User: How can a nanobody grip a surface rich in acidic side chains, where burying a charge without a partner is costly? The target is a MIP18 family-like domain-containing protein from Chloroflexota.

Target: MTENTEDVVLEALRGVIDPEIGLNVVELGLIRDLEVENGHTKITMILTTPFCPYGPAMIEQVRRTADEASGGTTEVEIGTELWDPSMMEEGAGGDWGLF

Starting nanobody: EVQLVESGGGLVQPGGSLRLSCAASGFSVRAHIMSWVRQAPGKGLEWIGRINIVGKTAYNPSLKSLVTISRDNSKNTLYLQMNSLRAEDTATYYCARHPMGSSVVEDDDLSALDYWGQGTTVTVSS

Folding the sequences together gives this model.
């Protein structure tokens, strides 16, 4: 079922860590939306900074992680939003949860 | 295959509370931006609020003190809690899904929402 696969992929993405911050891309709020349709996953992702040197590696890691979780193919697109800490999941990183 | 089904509407006294549900199938509610929208009889659509995939909410400022959006991922269900209801809150209430890549979609651009439920009617009357 499509909703189950989307949930599985999103949870799997918690394994992808932003090396600058040490938090996963899901709790950081970097995954902006995600859709699985006919075995193909589309992910909209942003980075904590527009010039992050780890960006390409994180994007590829997100793509591969989603492939593995869904058993299908994945396309990652970079969104236009600028990241800020208010985008983080509630309770993420302990000290960050003071927002 | 995408379906949204609202429920929980009915007659409620002024000052009362009500929780509406939106059961989703064919997609995961946590993986998409979701909105609640209402339409009073003879009026246009009014955006109530939205919730994004990390659980952050945004609300119509005129309704912010009266409503809370939440979800239960294990049930793939979105909720709208309404409190201190007034006669002007009488409306049909809809949940709706935002299109992919719409994380910056304007709050008042309701024509962009791509899947809607049938609605559930709330009547606030003494």
């Amino acid at each position: 079922m499509t909703e189950n696969t989307e949930d599985v992929v999103l949870e799997a993405l918690r394994g992808v860590i932003d090396p600058e911050i040490g938090l996963n891309v899901v709790e950081l709020g970097l995954i902006r939306d995600l859709e699985v349709e006919n075995g193909h996953t589309k992910i909209t992702m942003i980075l904590t900074t527009p010039f992050c040197p780890y960006g390409p590696a994180m994007i590829e890691q997100v793509r591969r992680t989603a492939d593995e979780a869904s058993g299908g193919t994945t396309e990652v697109e970079i969104g236009t939003e600028l990241w800020d800490p208010s985008m983080m999941e509630e309770g993420a990183g302990g000290d960050w949860g003071l927002f | 295959e995408v379906q949204l089904v609202e429920s929980g509407g009915g007659l409620v006294q002024p000052g009362g509370s009500l929780r509406l549900s939106c059961a989703a199938s064919g997609f995961s509610v946590r993986a998409h931006i979701m909105s609640w929208v209402r339409q009073a009889p003879g009026k246009g659509l009014e955006w109530i609020g939205r919730i994004n995939i990390v659980g952050k909410t945004a609300y119509n400022p005129s309704l912010k003190s009266l409503v809370t959006i939440s979800r239960d991922n294990s049930k793939n269900t979105l909720y709208l809690q309404m409190n201190s209801l007034r006669a002007e809150d009488t409306a049909t209430y809809y949940c709706a899904r935002h299109p992919m890549g719409s994380s910056v979609v304007e709050d008042d651009d309701l024509s962009a929402l791509d899947y809607w439920g049938q609605g559930t009617t709330v009547t606030v009357s003494s």

Advisor: It has to replace the water around those charges with suitable partners while fitting the nonpolar groups between them. All structures and binding outcomes here are computed, with no affinity measurements behind them. Numbering is sequential along each chain, not by an antibody scheme.

User: What do H32F and R97H do together?

Advisor: They are predicted to diminish binding, so the start remains the working design. Neither it nor this CDR1 and CDR3 variant has a reliable pose, so contacts cannot explain why.

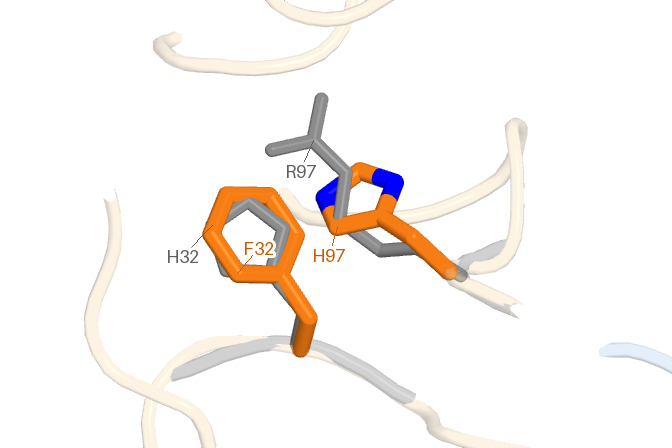
H32F and R97H, overlaid on the new pose with old side chains gray and new ones orange; target residues, blue elsewhere, are too distant to appear. Each close-up shows one of several predicted models, with close polar atoms joined by dashes; only those that persist from model to model count as bonds in the text.

User: And M100P in CDR3?

Advisor: This too is predicted to diminish binding and is dropped. Proline restricts the backbone, but the placement is too uncertain to establish a cause.

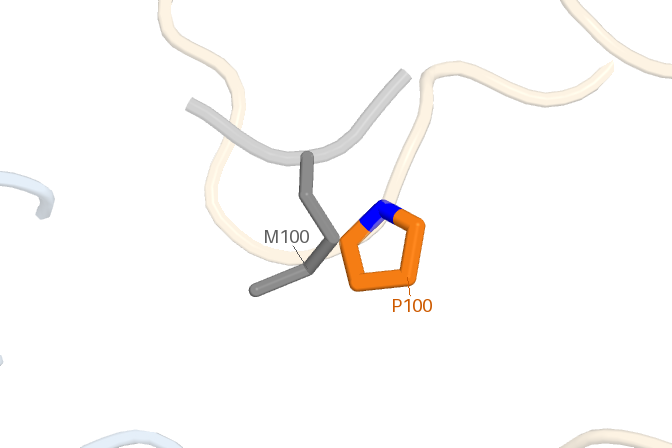
M100P, overlaid on the new pose, with no target residue nearby.

User: What about F27Y with K56W?

Advisor: The pair diminishes predicted binding, and the start stays. With no trustworthy pose, the CDR1 and CDR2 substitutions cannot be tied to any contact.

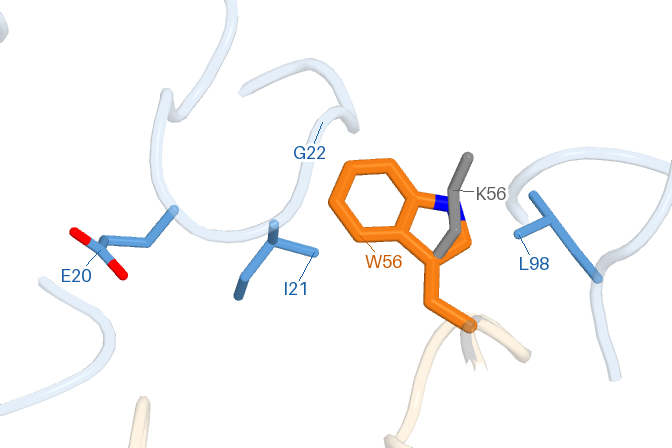
K56W, overlaid on the new pose, with target Glu20, Ile21, Gly22 and Leu98.

User: How does I53L fare?

Advisor: It is predicted to boost binding and gives the new working design. The nanobody now has a credible pose, with CDR2's Leu53 against target Ile31, Arg32 and Asp33. Leucine branches farther from the backbone than isoleucine, which may fit this stretch better.

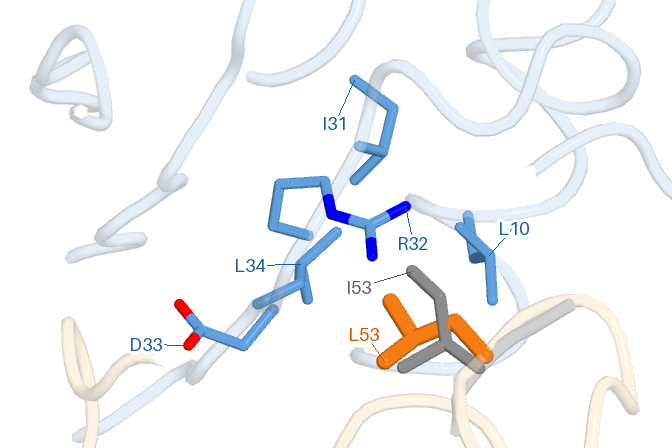
I53L with target Ile31, Arg32 and Asp33.

User: Next door, what does N52D do?

Advisor: It boosts predicted binding and is kept. Binder Asn52 only grazes target Arg32, whereas Asp52 forms a salt bridge with it. Adding a complementary charge at almost the same size probably explains the gain. Binder Lys56 also comes to rest on target Met87.

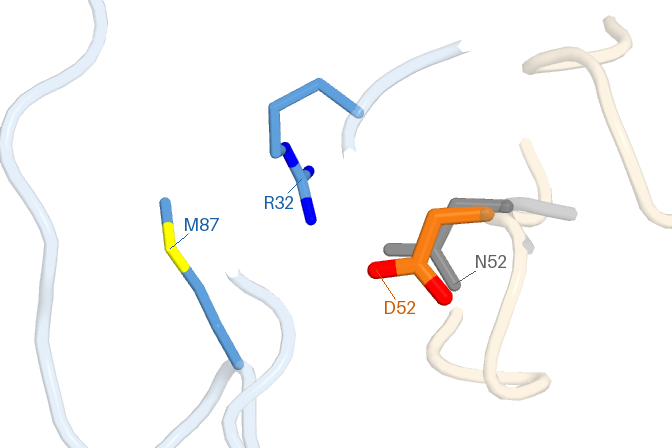
N52D with target Arg32 and Met87.

User: What about R30K in CDR1?

Advisor: Binding is predicted to diminish, so binder Arg30 stays. Lysine keeps the packing against target Leu10 and the salt bridge to Glu11, and still sits near the like charge of Arg14. It loses contact with target Asp7, suggesting that arginine's broader tip covers this helix better.

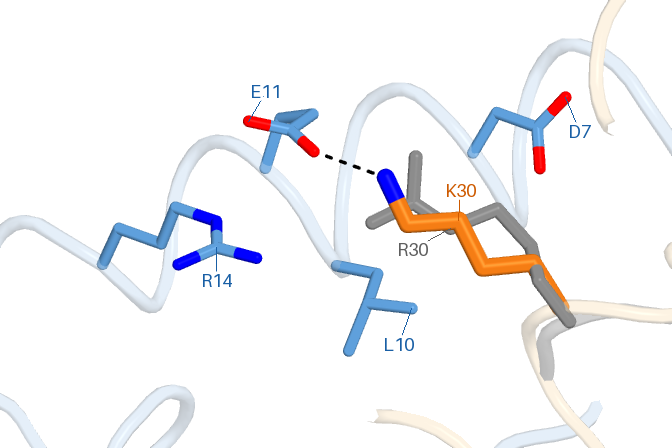
R30K with target Asp7, Leu10, Glu11 and Arg14.

User: And R30G with G101K?

Advisor: This design is predicted to diminish binding sharply and is set aside. Gly30 gives up target Asp7 and Glu11 and only skims Leu10. In CDR3, Lys101 loses glycine's backbone hydrogen bonds to target Asp33 and Thr44, while binder Met100 leaves target Leu34. New contacts from binder Ala31 and His32 apparently cannot compensate, though each substitution's share is unknown.

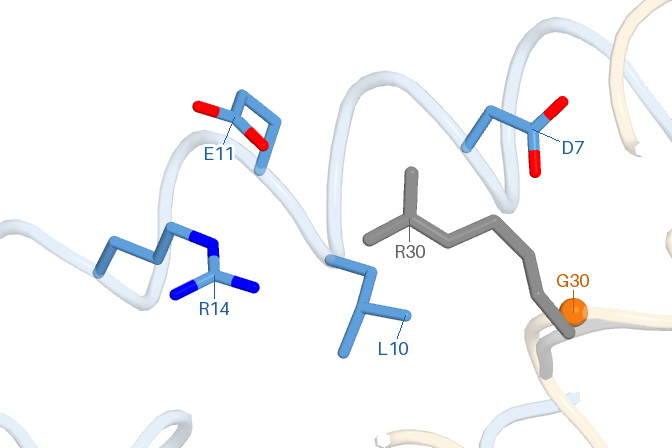
R30G with target Asp7, Leu10, Glu11 and Arg14.

User: What happens with S28P?

Advisor: Predicted binding diminishes greatly, so serine is retained. Binder Ser28 lies against target Glu3 and makes a backbone hydrogen bond to Glu6 and another hydrogen bond to Asp7. Proline has neither a backbone NH nor a hydroxyl, which may be why no dependable pose remains.

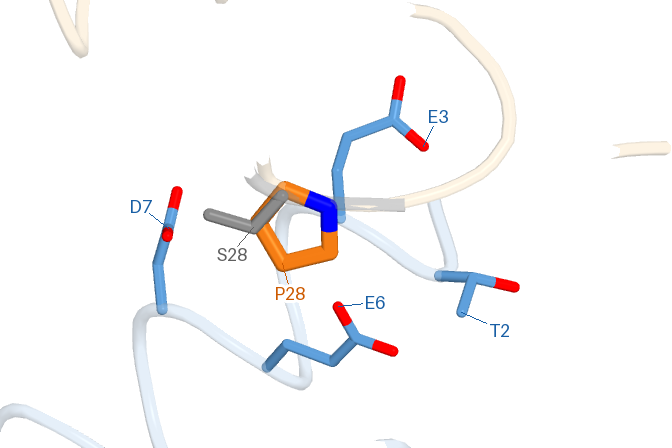
S28P laid onto the earlier pose, with target Glu3, Glu6 and Asp7.

User: How about H32R with P99A?

Advisor: Together they are predicted to boost binding greatly, and both join the working design. The contacts do not explain it. Binder His32 hydrogen-bonds to the backbone of target Leu34 and rests on Glu35, while its replacement only brushes that strand. Position 99 hardly reaches target Asp33 either way. Binder Arg97 loses its salt bridge to target Glu35, and binder Lys56 shifts from target Met87 to Glu89. Neither substitution can be credited alone.

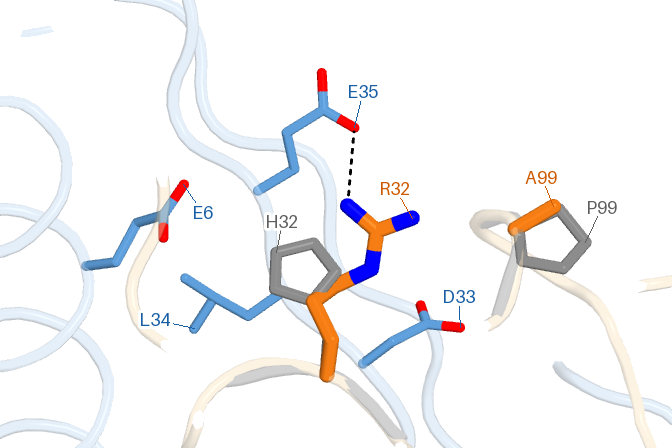
H32R and P99A with target Glu6, Asp33, Leu34 and Glu35.

User: What do R30S and I33T do?

Advisor: They are expected to diminish binding and are not kept. Ser30 loses the salt bridge to target Glu11 and most contact with Asp7 and Leu10, and binder Leu53 also leaves Leu10. Binder position 33 stays at the fringe of target Arg32. Serine's short reach is a plausible cause, although I33T may contribute.

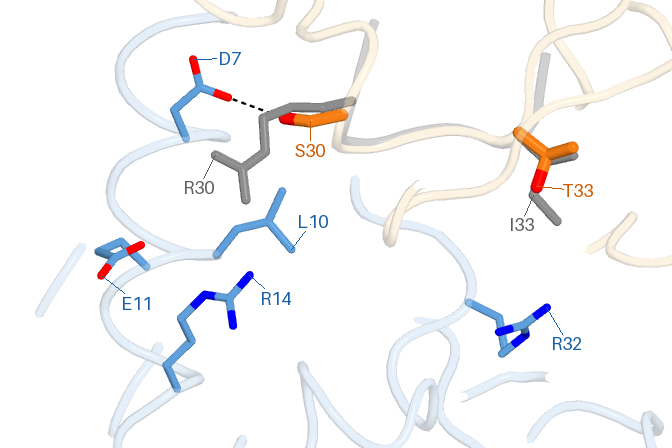
R30S and I33T with target Asp7, Leu10, Glu11 and Arg32.

User: And S28D with R32A?

Advisor: The prediction is strongly diminished binding, leaving the working design unchanged. No clear pose emerges. Asp28 would put negative charge beside target Glu3, Glu6 and Asp7, while Ala32 removes positive charge near target Asp33 and Glu35. Either could hurt.

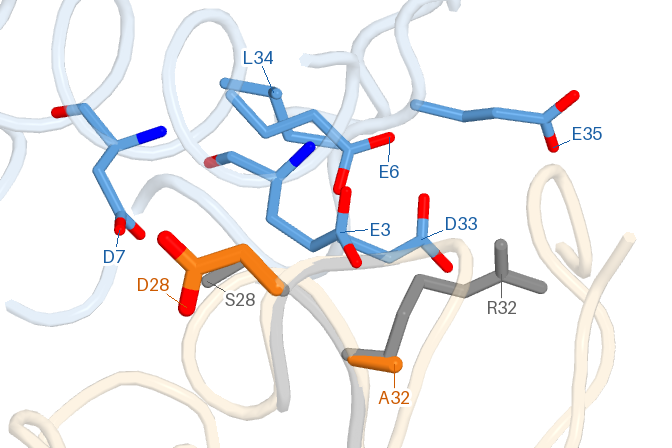
S28D and R32A laid onto the earlier pose, with target Glu3, Glu6, Asp7, Asp33 and Glu35.

User: What about K56W with M100N?

Advisor: These are predicted to diminish binding severely, so neither carries forward. Binder Lys56 contacts target Met88 and Glu89, hydrogen-bonds to the Met88 backbone and pairs with Glu90. Binder Met100 lies across target Asp33, Leu34, Glu35 and Lys42. Tryptophan cannot make the salt bridge, and asparagine is shorter and more polar than methionine, so either may explain why the pose becomes uncertain.

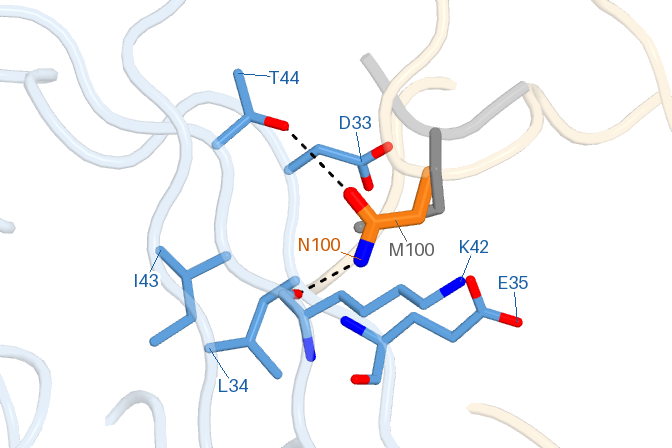
M100N with target Asp33, Leu34, Glu35 and Lys42.

User: How does F27H compare?

Advisor: It diminishes modelled binding by a wide margin, so Phe27 stays. Neither ring makes much contact with the target. Yet binder Gly26 and Ser28 lose their contacts with target Glu3, Ser28 moves onto target Asn4, and binder Asp52 loses its salt bridge. Phenylalanine may therefore act indirectly, supporting the shape of CDR1.

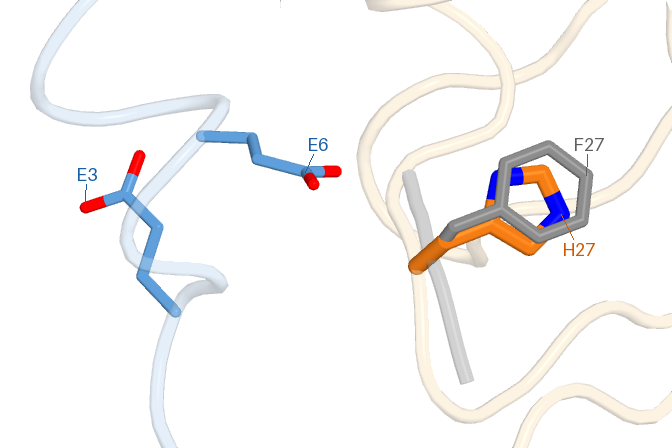
F27H with target Glu3 and Glu6.

User: What does V104G do in CDR3?

Advisor: It is predicted to boost binding and enters the working design. Valine only grazes target Glu81, and glycine lightly touches Thr80 and Glu81. The gains lie elsewhere: binder Ser103 hydrogen-bonds to target Glu81, and binder Ala31 settles against target Glu6. Glycine's flexibility may let the loop position its neighbouring serine.

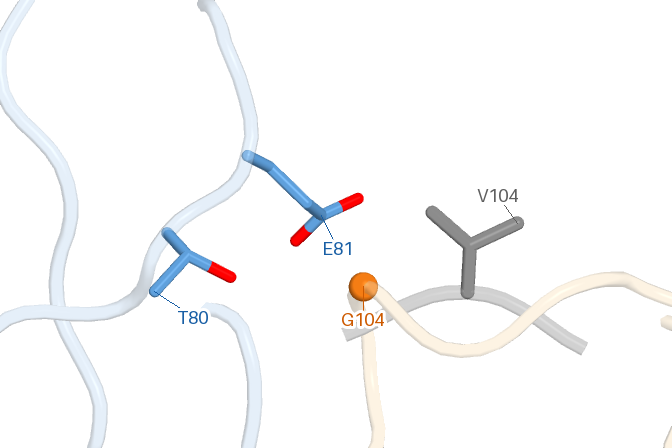
V104G with target Thr80 and Glu81.

User: And M100P with S103Y?

Advisor: Computed binding diminishes steeply, and both are discarded. The pose is unreliable, but proline would probably sacrifice methionine's reach across the target strands, and tyrosine may be too long to keep serine's hydrogen bond to target Glu81.

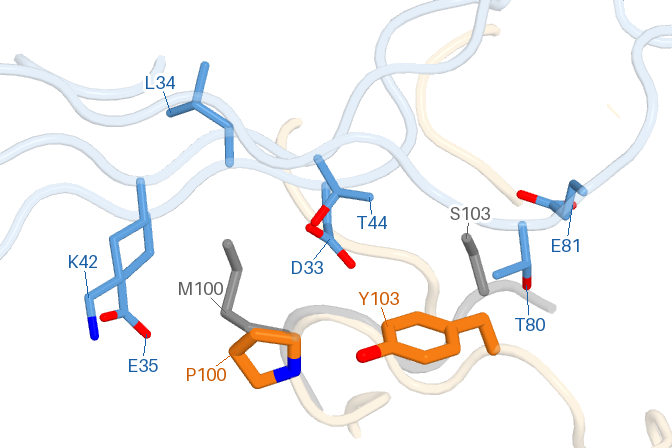
M100P and S103Y laid onto the earlier pose, with target Asp33, Leu34, Glu35, Lys42 and Glu81.

User: What about A31L with V54I?

Advisor: This pair is predicted to diminish binding greatly and is left out. Binder Ala31 fits against target Glu6 and Leu34, sharing a backbone-to-backbone hydrogen bond with the latter. Binder Val54 meets target Val26 and Glu89. Both substitutions add bulk, so crowding at either site could explain the lack of a convincing pose.

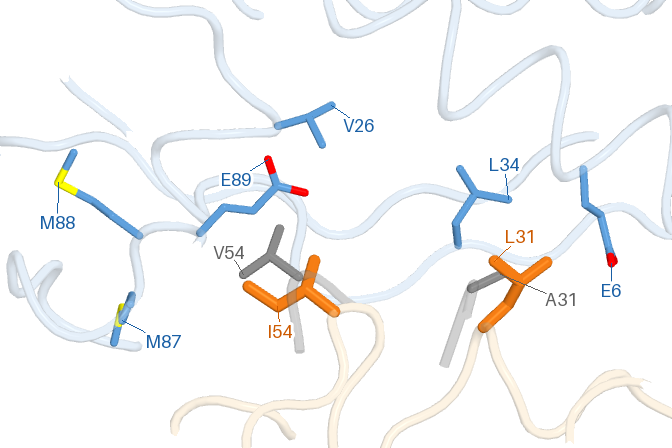
A31L and V54I with target Glu6, Val26, Leu34 and Glu89.

User: Which design ranks highest overall?

Advisor: The one carrying H32R, N52D, I53L, P99A and V104G, which together are predicted to boost binding far above the start, with a confidently modelled interface.

Its sequence: EVQLVESGGGLVQPGGSLRLSCAASGFSVRARIMSWVRQAPGKGLEWIGRIDLVGKTAYNPSLKSLVTISRDNSKNTLYLQMNSLRAEDTATYYCARHAMGSSGVEDDDLSALDYWGQGTTVTVSS

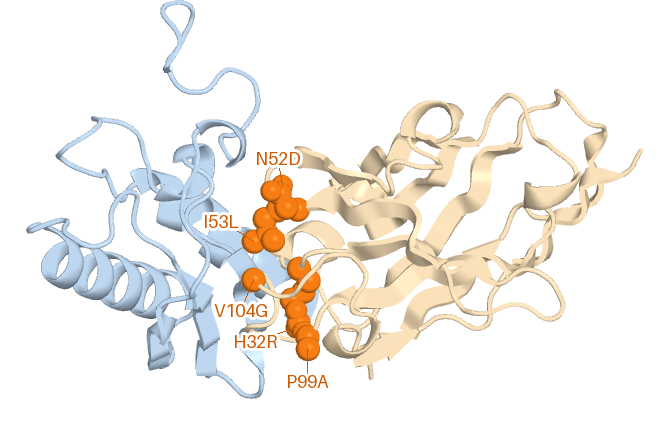
The final complex, target pale blue and binder pale orange, with side chains that differ from the start as orange spheres.

User: So what does this target want from a binder?

Advisor: The predictions favor matched charges around closely fitted packing. In CDR1, that means hydrogen-bonding Ser28 and long, positive Arg30 along the target helix, small Ala31 against target Leu34, and Phe27 as a likely support. Binder Arg32 forms a salt bridge with target Glu35 in the final model.

In CDR2, they favor Asp52 opposite target Arg32 and Lys56 opposite target Glu90, with nonpolar Leu53 and Val54 between. In CDR3, they favor long Met100 across the strands, Gly101 bonding through its backbone to target Asp33, and Ser103 reaching target Glu81 beside flexible Gly104.

They disfavor proline at binder positions 28 and 100, histidine at 27 and shorter replacements for Arg30. Negative charge at 28 and extra bulk at 31, 54, 56, 101 or 103 also look risky, though that evidence comes only from paired substitutions.